Variants of a minibinder against a Hydra vulgaris protein

Target, von Willebrand factor A domain-containing protein 3B-like (possibly a single domain): RKLFGIIEGRSICIILDINPDDKQALAYFIKCLISLLKQQLVYVEKFNFIRAASEIITWQPHCVTVTPESVSNAVSWIMDLDLDVKNKSSTVLECLFYAINDTS

Starting binder, 85 residues: MLILTASVDGKQITVIMPAEDPEEAFKKAEDLLDELEKLVKDSDYSKKLKKKLEDFLKQMRKSLKEDKKEYKEEEKKKKGKGKKN

Predicted complex (target, then binder):
Amino acid sequence: RKLFGIIEGRSICIILDINPDDKQALAYFIKCLISLLKQQLVYVEKFNFIRAASEIITWQPHCVTVTPESVSNAVSWIMDLDLDVKNKSSTVLECLFYAINDTS
Amino acid sequence: MLILTASVDGKQITVIMPAEDPEEAFKKAEDLLDELEKLVKDSDYSKKLKKKLEDFLKQMRKSLKEDKKEYKEEEKKKKGKGKKN
Repeated sequence: RKLFGIIEGRSICIILDINPDDKQALAYFIKCLISLLKQQLVYVEKFNFIRAASEIITWQPHCVTVTPESVSNAVSWIMDLDLDVKNKSSTVLECLFYAINDTS
Repeated sequence: MLILTASVDGKQITVIMPAEDPEEAFKKAEDLLDELEKLVKDSDYSKKLKKKLEDFLKQMRKSLKEDKKEYKEEEKKKKGKGKKN
């Protein structure tokens, strides 16, 4: 048994700063985000999403292993986002703090 | 779509936000970074955490500058290719 399978395994935490004032582009943005996720996660060991809204909203409490099931779950979560929720820049800082402190 | 990426403690953290065109994207990113830098400076965070956040934001601003440079170079190439003659 190997000590670990990937010497350069990567965790990625994705912070979504979505402003409802950009509604015309939001459907296209969601499509592009899902496409990017499918293209980029093939190289990633663990991932999470955190949304900066009026408060921080996490998809998972910590980064989780990339699998077909976890990716499908994340896509569903993204598709269900309430795009009318107003964001604050201070919430983006809270997301950064949360992501930096995630030891998974 | 605007993508800002930096690494801290071996972890990649990416901020993604919608934008309709590159100039809007750069403006939104610069405004966000300016505000985050101010919030970190004014925070009650420990000196170690402030340093970590400041280094992270510096990486993001460097990445933004590189993206702006690349965009400007692509625009020059398009103008050269798009000459009517």

The site comprised a target strand and its flanking helices. The binder's second strand paired with the target backbone from Ser11 to Asp17. On one side, binder Met1, Ile16 and Pro18 gathered around target Phe29; on the other, two binder helices covered the target helix bearing Val92, Leu93, Leu96, Phe97 and Ile100.

All structures and binding effects came from computation rather than experiment. Each variant was made from, and compared with, the best design so far, called the template.

1. Mutating alanine 19 to aspartate and leucine 32 to proline sharply decreased predicted affinity. Binder Ala19 had made no stable target contact, while Leu32 had rested on target Val92. The variant could not be placed reliably on the target. Proline lacks a backbone amide hydrogen and may have disrupted the first helix, although its effect was not separated from the aspartate's.

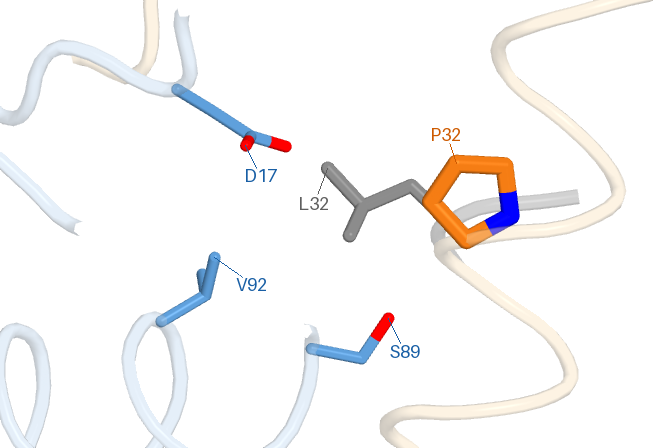
Leucine 32 to proline, with the old side chain gray, the new one orange, and target Asp17, Ser89 and Val92 blue. Each close-up shows one of several predicted models, with close polar atoms joined by dashes; the text goes by what most predictions agree on, which may be fewer bonds.

2. With glutamine 12 to isoleucine and isoleucine 13 to alanine, computed binding went down. Binder position 12 kept its backbone pairing with target Cys13 but lost that with Ser11. Binder Ile13 had packed against target Ile15, Ala99 and Ile100, whereas alanine only grazed the area. Shorter strand pairing and poorer hydrophobic filling were both plausible causes.

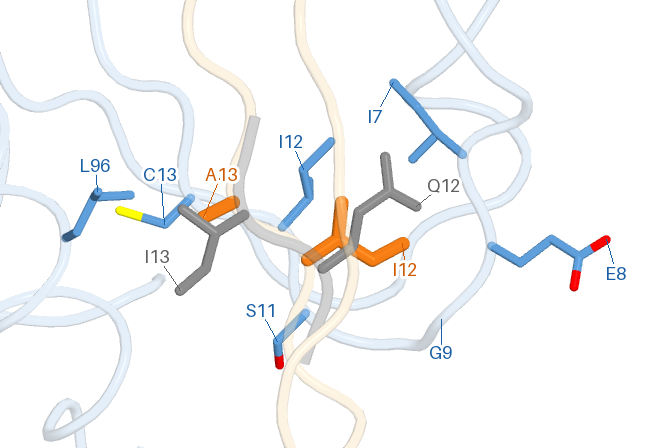
Glutamine 12 to isoleucine and isoleucine 13 to alanine, with target Gly9, Ser11, Ile12, Cys13 and Leu96.

3. Predicted binding was reduced by methionine 1 to glutamate with leucine 39 to phenylalanine. Binder Met1 had lain against target Phe29, Cys32 and Leu33, a nonpolar patch probably ill suited to a carboxylate, and glutamate retained only Phe29. Binder position 39 also shifted from target Ser90 to Leu93 and may have contributed.

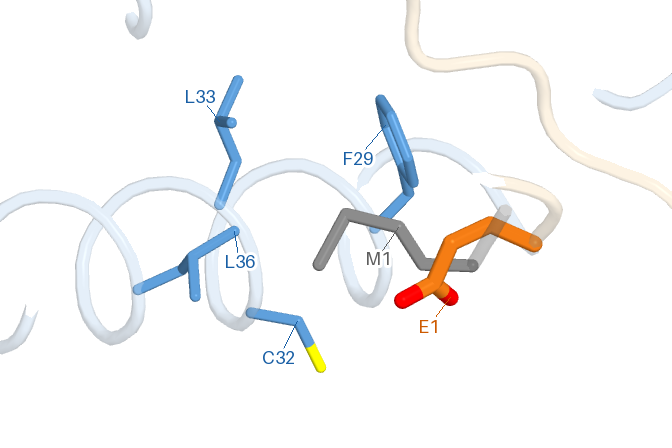
Methionine 1 to glutamate, with target Phe29, Cys32, Leu33 and Leu36.

4. Glycine 10 to tyrosine and lysine 11 to tryptophan made the modelled interface deteriorate. Binder Lys11 had hydrogen-bonded to the backbone of target Ala99, Ile100 and Asp102, at a helix end where free carbonyls can welcome a positive charge. Tryptophan instead bonded to the target Thr103 backbone and leaned on Ser11, Cys63, Asp102 and Thr103, possibly a poor exchange. Binder Tyr10 added only glancing contact.

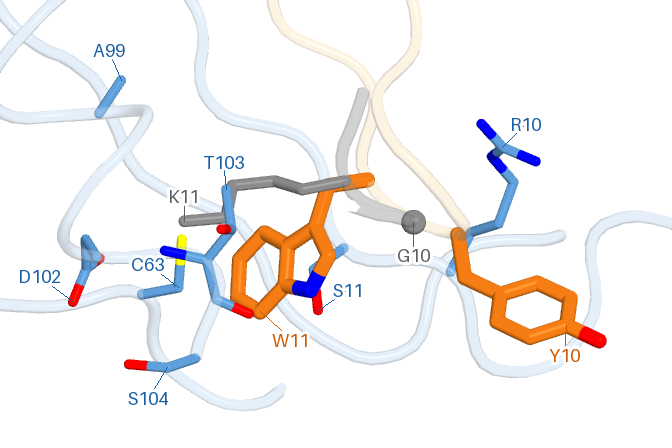
Glycine 10 to tyrosine and lysine 11 to tryptophan, with target Arg10, Ser11, Cys63, Ala99, Asp102 and Thr103.

5. Valine 15 to leucine and leucine 49 to threonine increased predicted affinity, and this variant became the template. Binder positions 15 and 49 kept their respective target partners, Ile15 and Phe97. Elsewhere, target Asp22 lost both a potentially repulsive approach by binder Glu24 and a salt bridge with binder Lys28. The longer leucine may have filled space better, but the contacts did not clearly explain the gain.

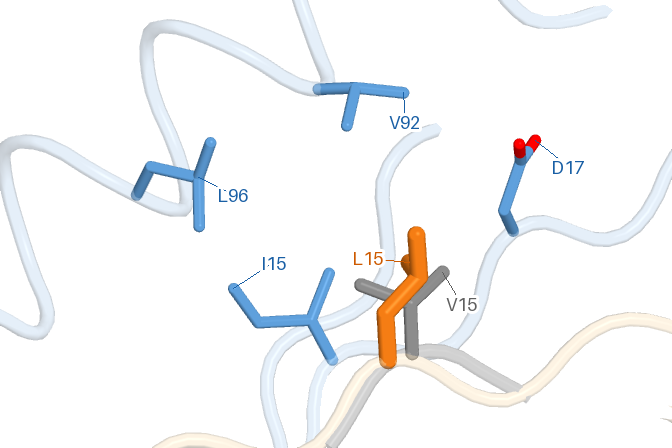
Valine 15 to leucine, with target Ile15, Asp17, Val92 and Leu96.

6. After mutation of threonine 5 to isoleucine and leucine 53 to phenylalanine, computed binding went down. Binder Phe53 kept leucine's contacts with target Leu93, Leu96 and Ile100 and added Phe97, while Ile5 merely brushed target Gly5. The added contacts did not account for the loss; the rigid ring may have fitted less comfortably between the helices.

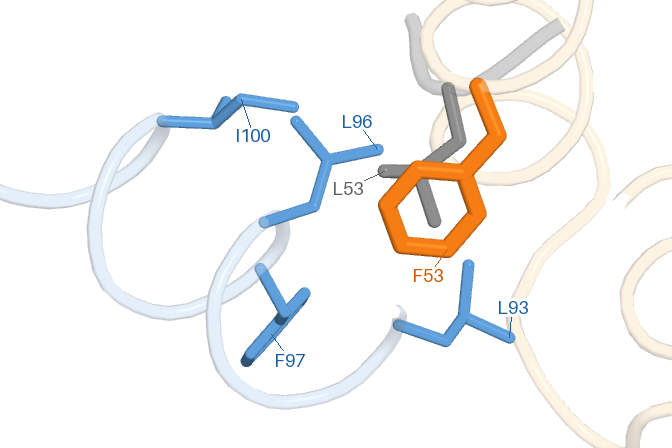
Leucine 53 to phenylalanine, with target Leu93, Leu96, Phe97 and Ile100.

7. Tyrosine 45 to threonine and phenylalanine 56 to tyrosine left predicted binding essentially unchanged, and the template stayed. Binder Tyr45 had covered target Leu93 and Phe97, whereas threonine scarcely reached Phe97. Binder position 56 moved from target Leu96 to Ile100 as binder Ile13 did the reverse, suggesting that neighbouring side chains could share this hydrophobic surface in different ways.

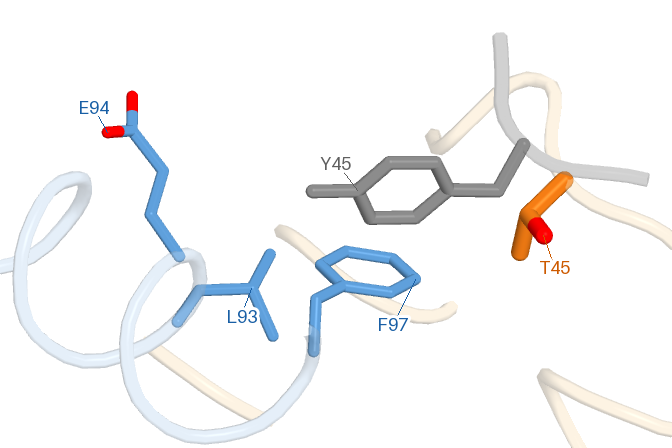
Tyrosine 45 to threonine, with target Leu93, Glu94 and Phe97.

8. Methionine 1 to valine, combined with isoleucine 16 to phenylalanine, decreased predicted affinity. The shorter binder Val1 lost target Phe29 and Leu33, touching Tyr28 and Cys32. Binder Phe16 preserved the strand pairing but left target Ile14 and spread across Leu16, Phe29, Cys32, Leu33 and Leu36. The ring thus occupied surface that methionine had covered, apparently without making up for what was lost.

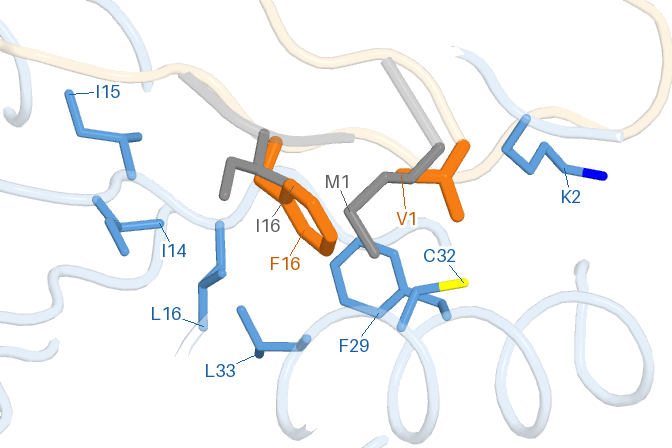
Methionine 1 to valine and isoleucine 16 to phenylalanine, with target Ile14, Leu16, Phe29, Cys32 and Leu33.

9. With phenylalanine 26 to alanine and phenylalanine 56 to valine, the modelled interface improved, and both mutations entered the template. Binder position 26 had no lasting target contact in either form. Binder Phe56 had packed against target Leu96, while valine only skimmed Leu96 and Ile100; elsewhere, binder Thr14 gained target Ile14 as some other contacts lapsed. Less bulk may have let the binder settle differently, but the contacts gave no clear explanation.

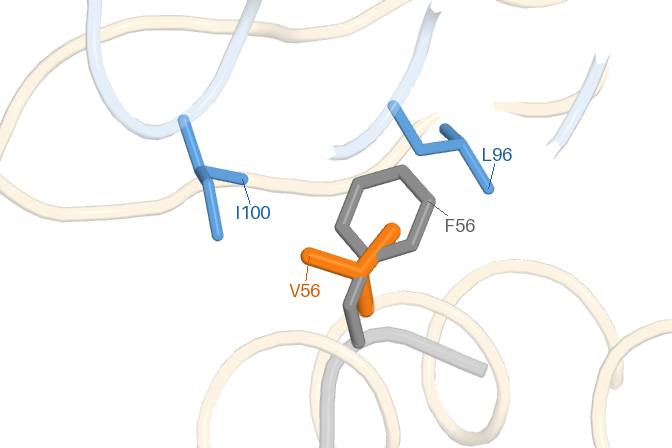
Phenylalanine 56 to valine, with target Leu96 and Ile100.

10. Leucine 36 to phenylalanine and glutamate 70 to aspartate sent computed binding down steeply. Binder position 36 kept target Val92 but exchanged hydrophobic Leu93 for polar Ser89, and binder Leu39 lost target Ser90. The shorter Asp70 did not retain glutamate's salt bridge with target Lys2. Disturbed helix packing and the lost charge pair could both have mattered.

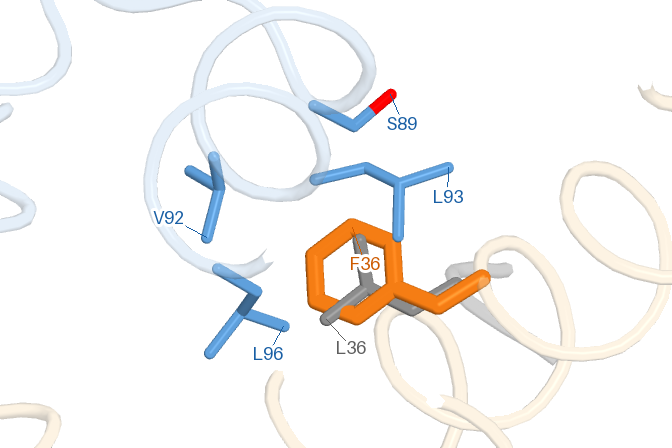
Leucine 36 to phenylalanine, with target Ser89, Val92, Leu93 and Leu96.

11. Lysine 11 to asparagine with isoleucine 16 to leucine made little difference to predicted affinity, and neither was kept. Binder Asn11 hydrogen-bonded to target Ser11 in place of lysine's bonds at the helix end, which therefore seemed replaceable. Binder Leu16 preserved the strand pairing and the contacts with target Ile14 and Phe29 while adding target Leu16, consistent with a conservative aliphatic exchange.

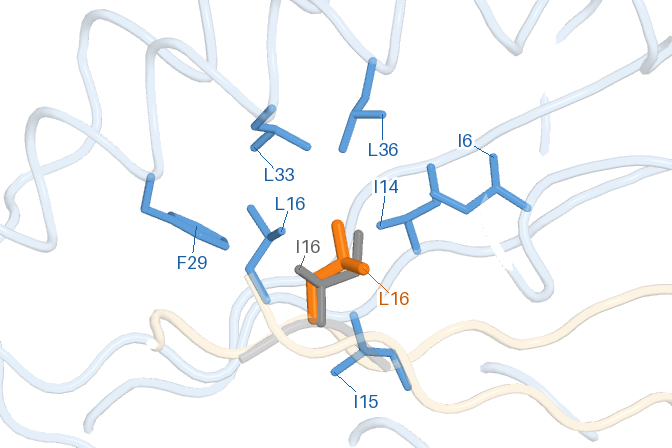
Isoleucine 16 to leucine, with target Ile14, Ile15, Leu16 and Phe29.

12. With leucine 32 to lysine and lysine 52 to isoleucine, computed binding held about level, leaving the template in place. Binder Leu32 had touched target Ser89; lysine hydrogen-bonded to it and formed a salt bridge with target Asp17. The cost of removing water from these groups may have offset the new bonds. Binder position 52 contacted target Ile100 with either side chain.

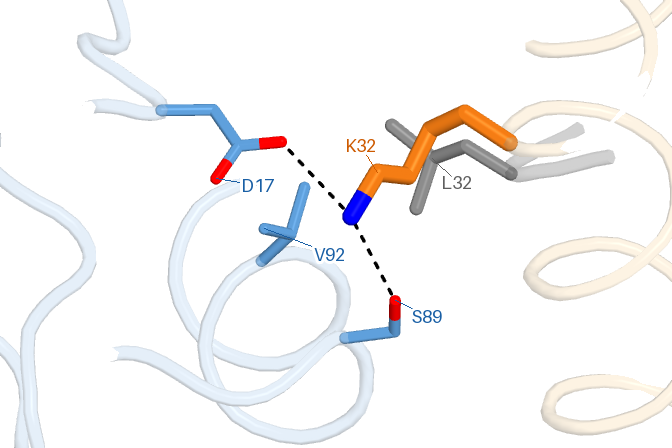
Leucine 32 to lysine, with target Asp17, Ser89 and Val92.

13. Mutating glutamate 20 to glutamine and tyrosine 45 to glutamine left predicted binding much the same, so neither was carried forward. Binder Gln20 stayed against target Ala25 and removed a negative charge near target Asp22. Binder Gln45 kept target Phe97 but lost Leu93. The two effects were presumably small or cancelled each other.

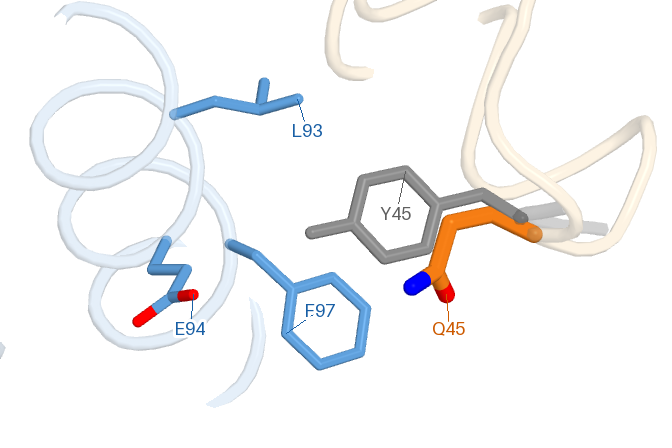
Tyrosine 45 to glutamine, with target Leu93, Glu94 and Phe97.

14. When isoleucine 16 to phenylalanine was paired with leucine 36 to phenylalanine, the modelled interface deteriorated. Binder Phe16 again left target Ile14 and reached Leu33, which binder Met1 lost. Binder Phe36 kept target Val92 and Leu93 and added Ser89 and Leu96, while binder Leu39 lost Ser89 and Tyr45 lost Leu93. The rings may have gained their contacts by crowding their neighbours.

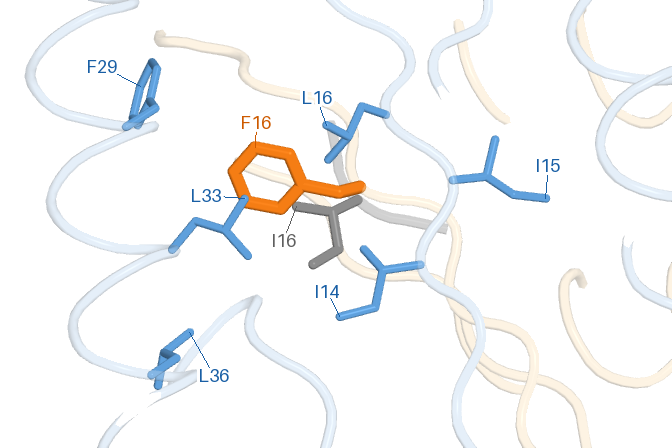
Isoleucine 16 to phenylalanine, with target Ile14, Leu16, Phe29 and Leu33.

15. Glutamate 35 to arginine and glutamate 66 to glutamine had no clear effect on predicted affinity and were not retained. Binder Glu35 had rested against target Ser89, and arginine hydrogen-bonded to it; this uncharged partner apparently accepted a long polar side chain of either charge. Binder position 66 made no consistent target contact before or after.

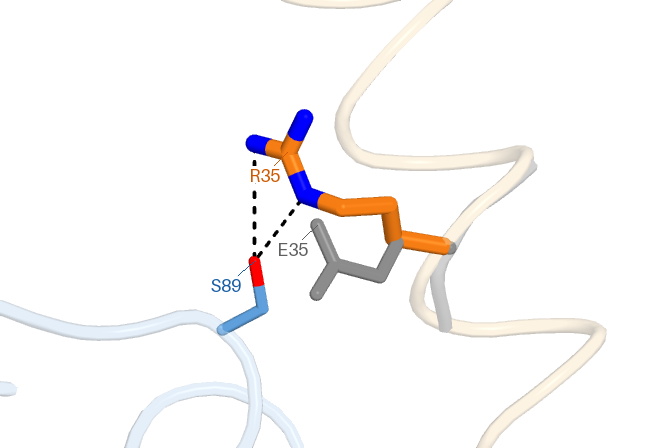
Glutamate 35 to arginine, with target Ser89.

16. With methionine 17 to serine and alanine 26 back to phenylalanine, computed binding went up, and both were kept. Binder Met17 had only brushed target Asp17 and Phe29, whereas the small serine sat against Asp17 and hydrogen-bonded to its backbone, plausibly securing the end of the paired strand. Binder Met1 and Ile3 also gained target Arg1, and Thr5 gained target Phe4. Binder Phe26 made no stable target contact but could have acted through the fold.

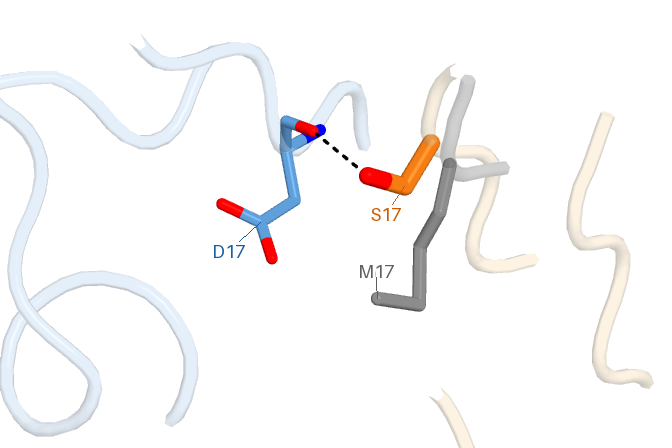
Methionine 17 to serine, with target Asp17.

Variant 16 was the best overall, with a confidently modelled interface and predicted binding greatly improved over the start. It carried valine 15 to leucine, methionine 17 to serine, leucine 49 to threonine and phenylalanine 56 to valine.

Final binder: MLILTASVDGKQITLISPAEDPEEAFKKAEDLLDELEKLVKDSDYSKKTKKKLEDVLKQMRKSLKEDKKEYKEEEKKKKGKGKKN

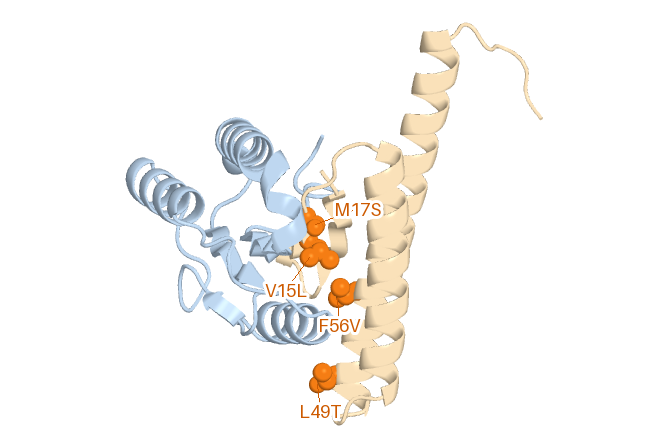
The final complex, with the target pale blue, the binder pale orange and side chains that differ from the start as orange spheres.

The predictions favored a binder whose residues 12, 14 and 16 paired with the target strand through their backbones, flanked by aliphatic side chains: isoleucine at 13, leucine at 15, and isoleucine or leucine at 16. The preferred design also had a small hydrogen-bonding residue at 17, methionine at 1 on the target's Phe29 patch, and leucines at 36 and 53 against the target helix, with compact residues at 49 and 56. Binder positions 32, 35 and 45 accepted polar replacements, and position 11 accepted lysine or asparagine. Because mutations came in pairs, these individual preferences remained inferences. The predictions disfavored variants with proline in the first helix, a shortened side chain at 13, glutamate or valine at 1, tryptophan at 11, or phenylalanine at 16, 36 or 53, even where the larger ring touched more of the target.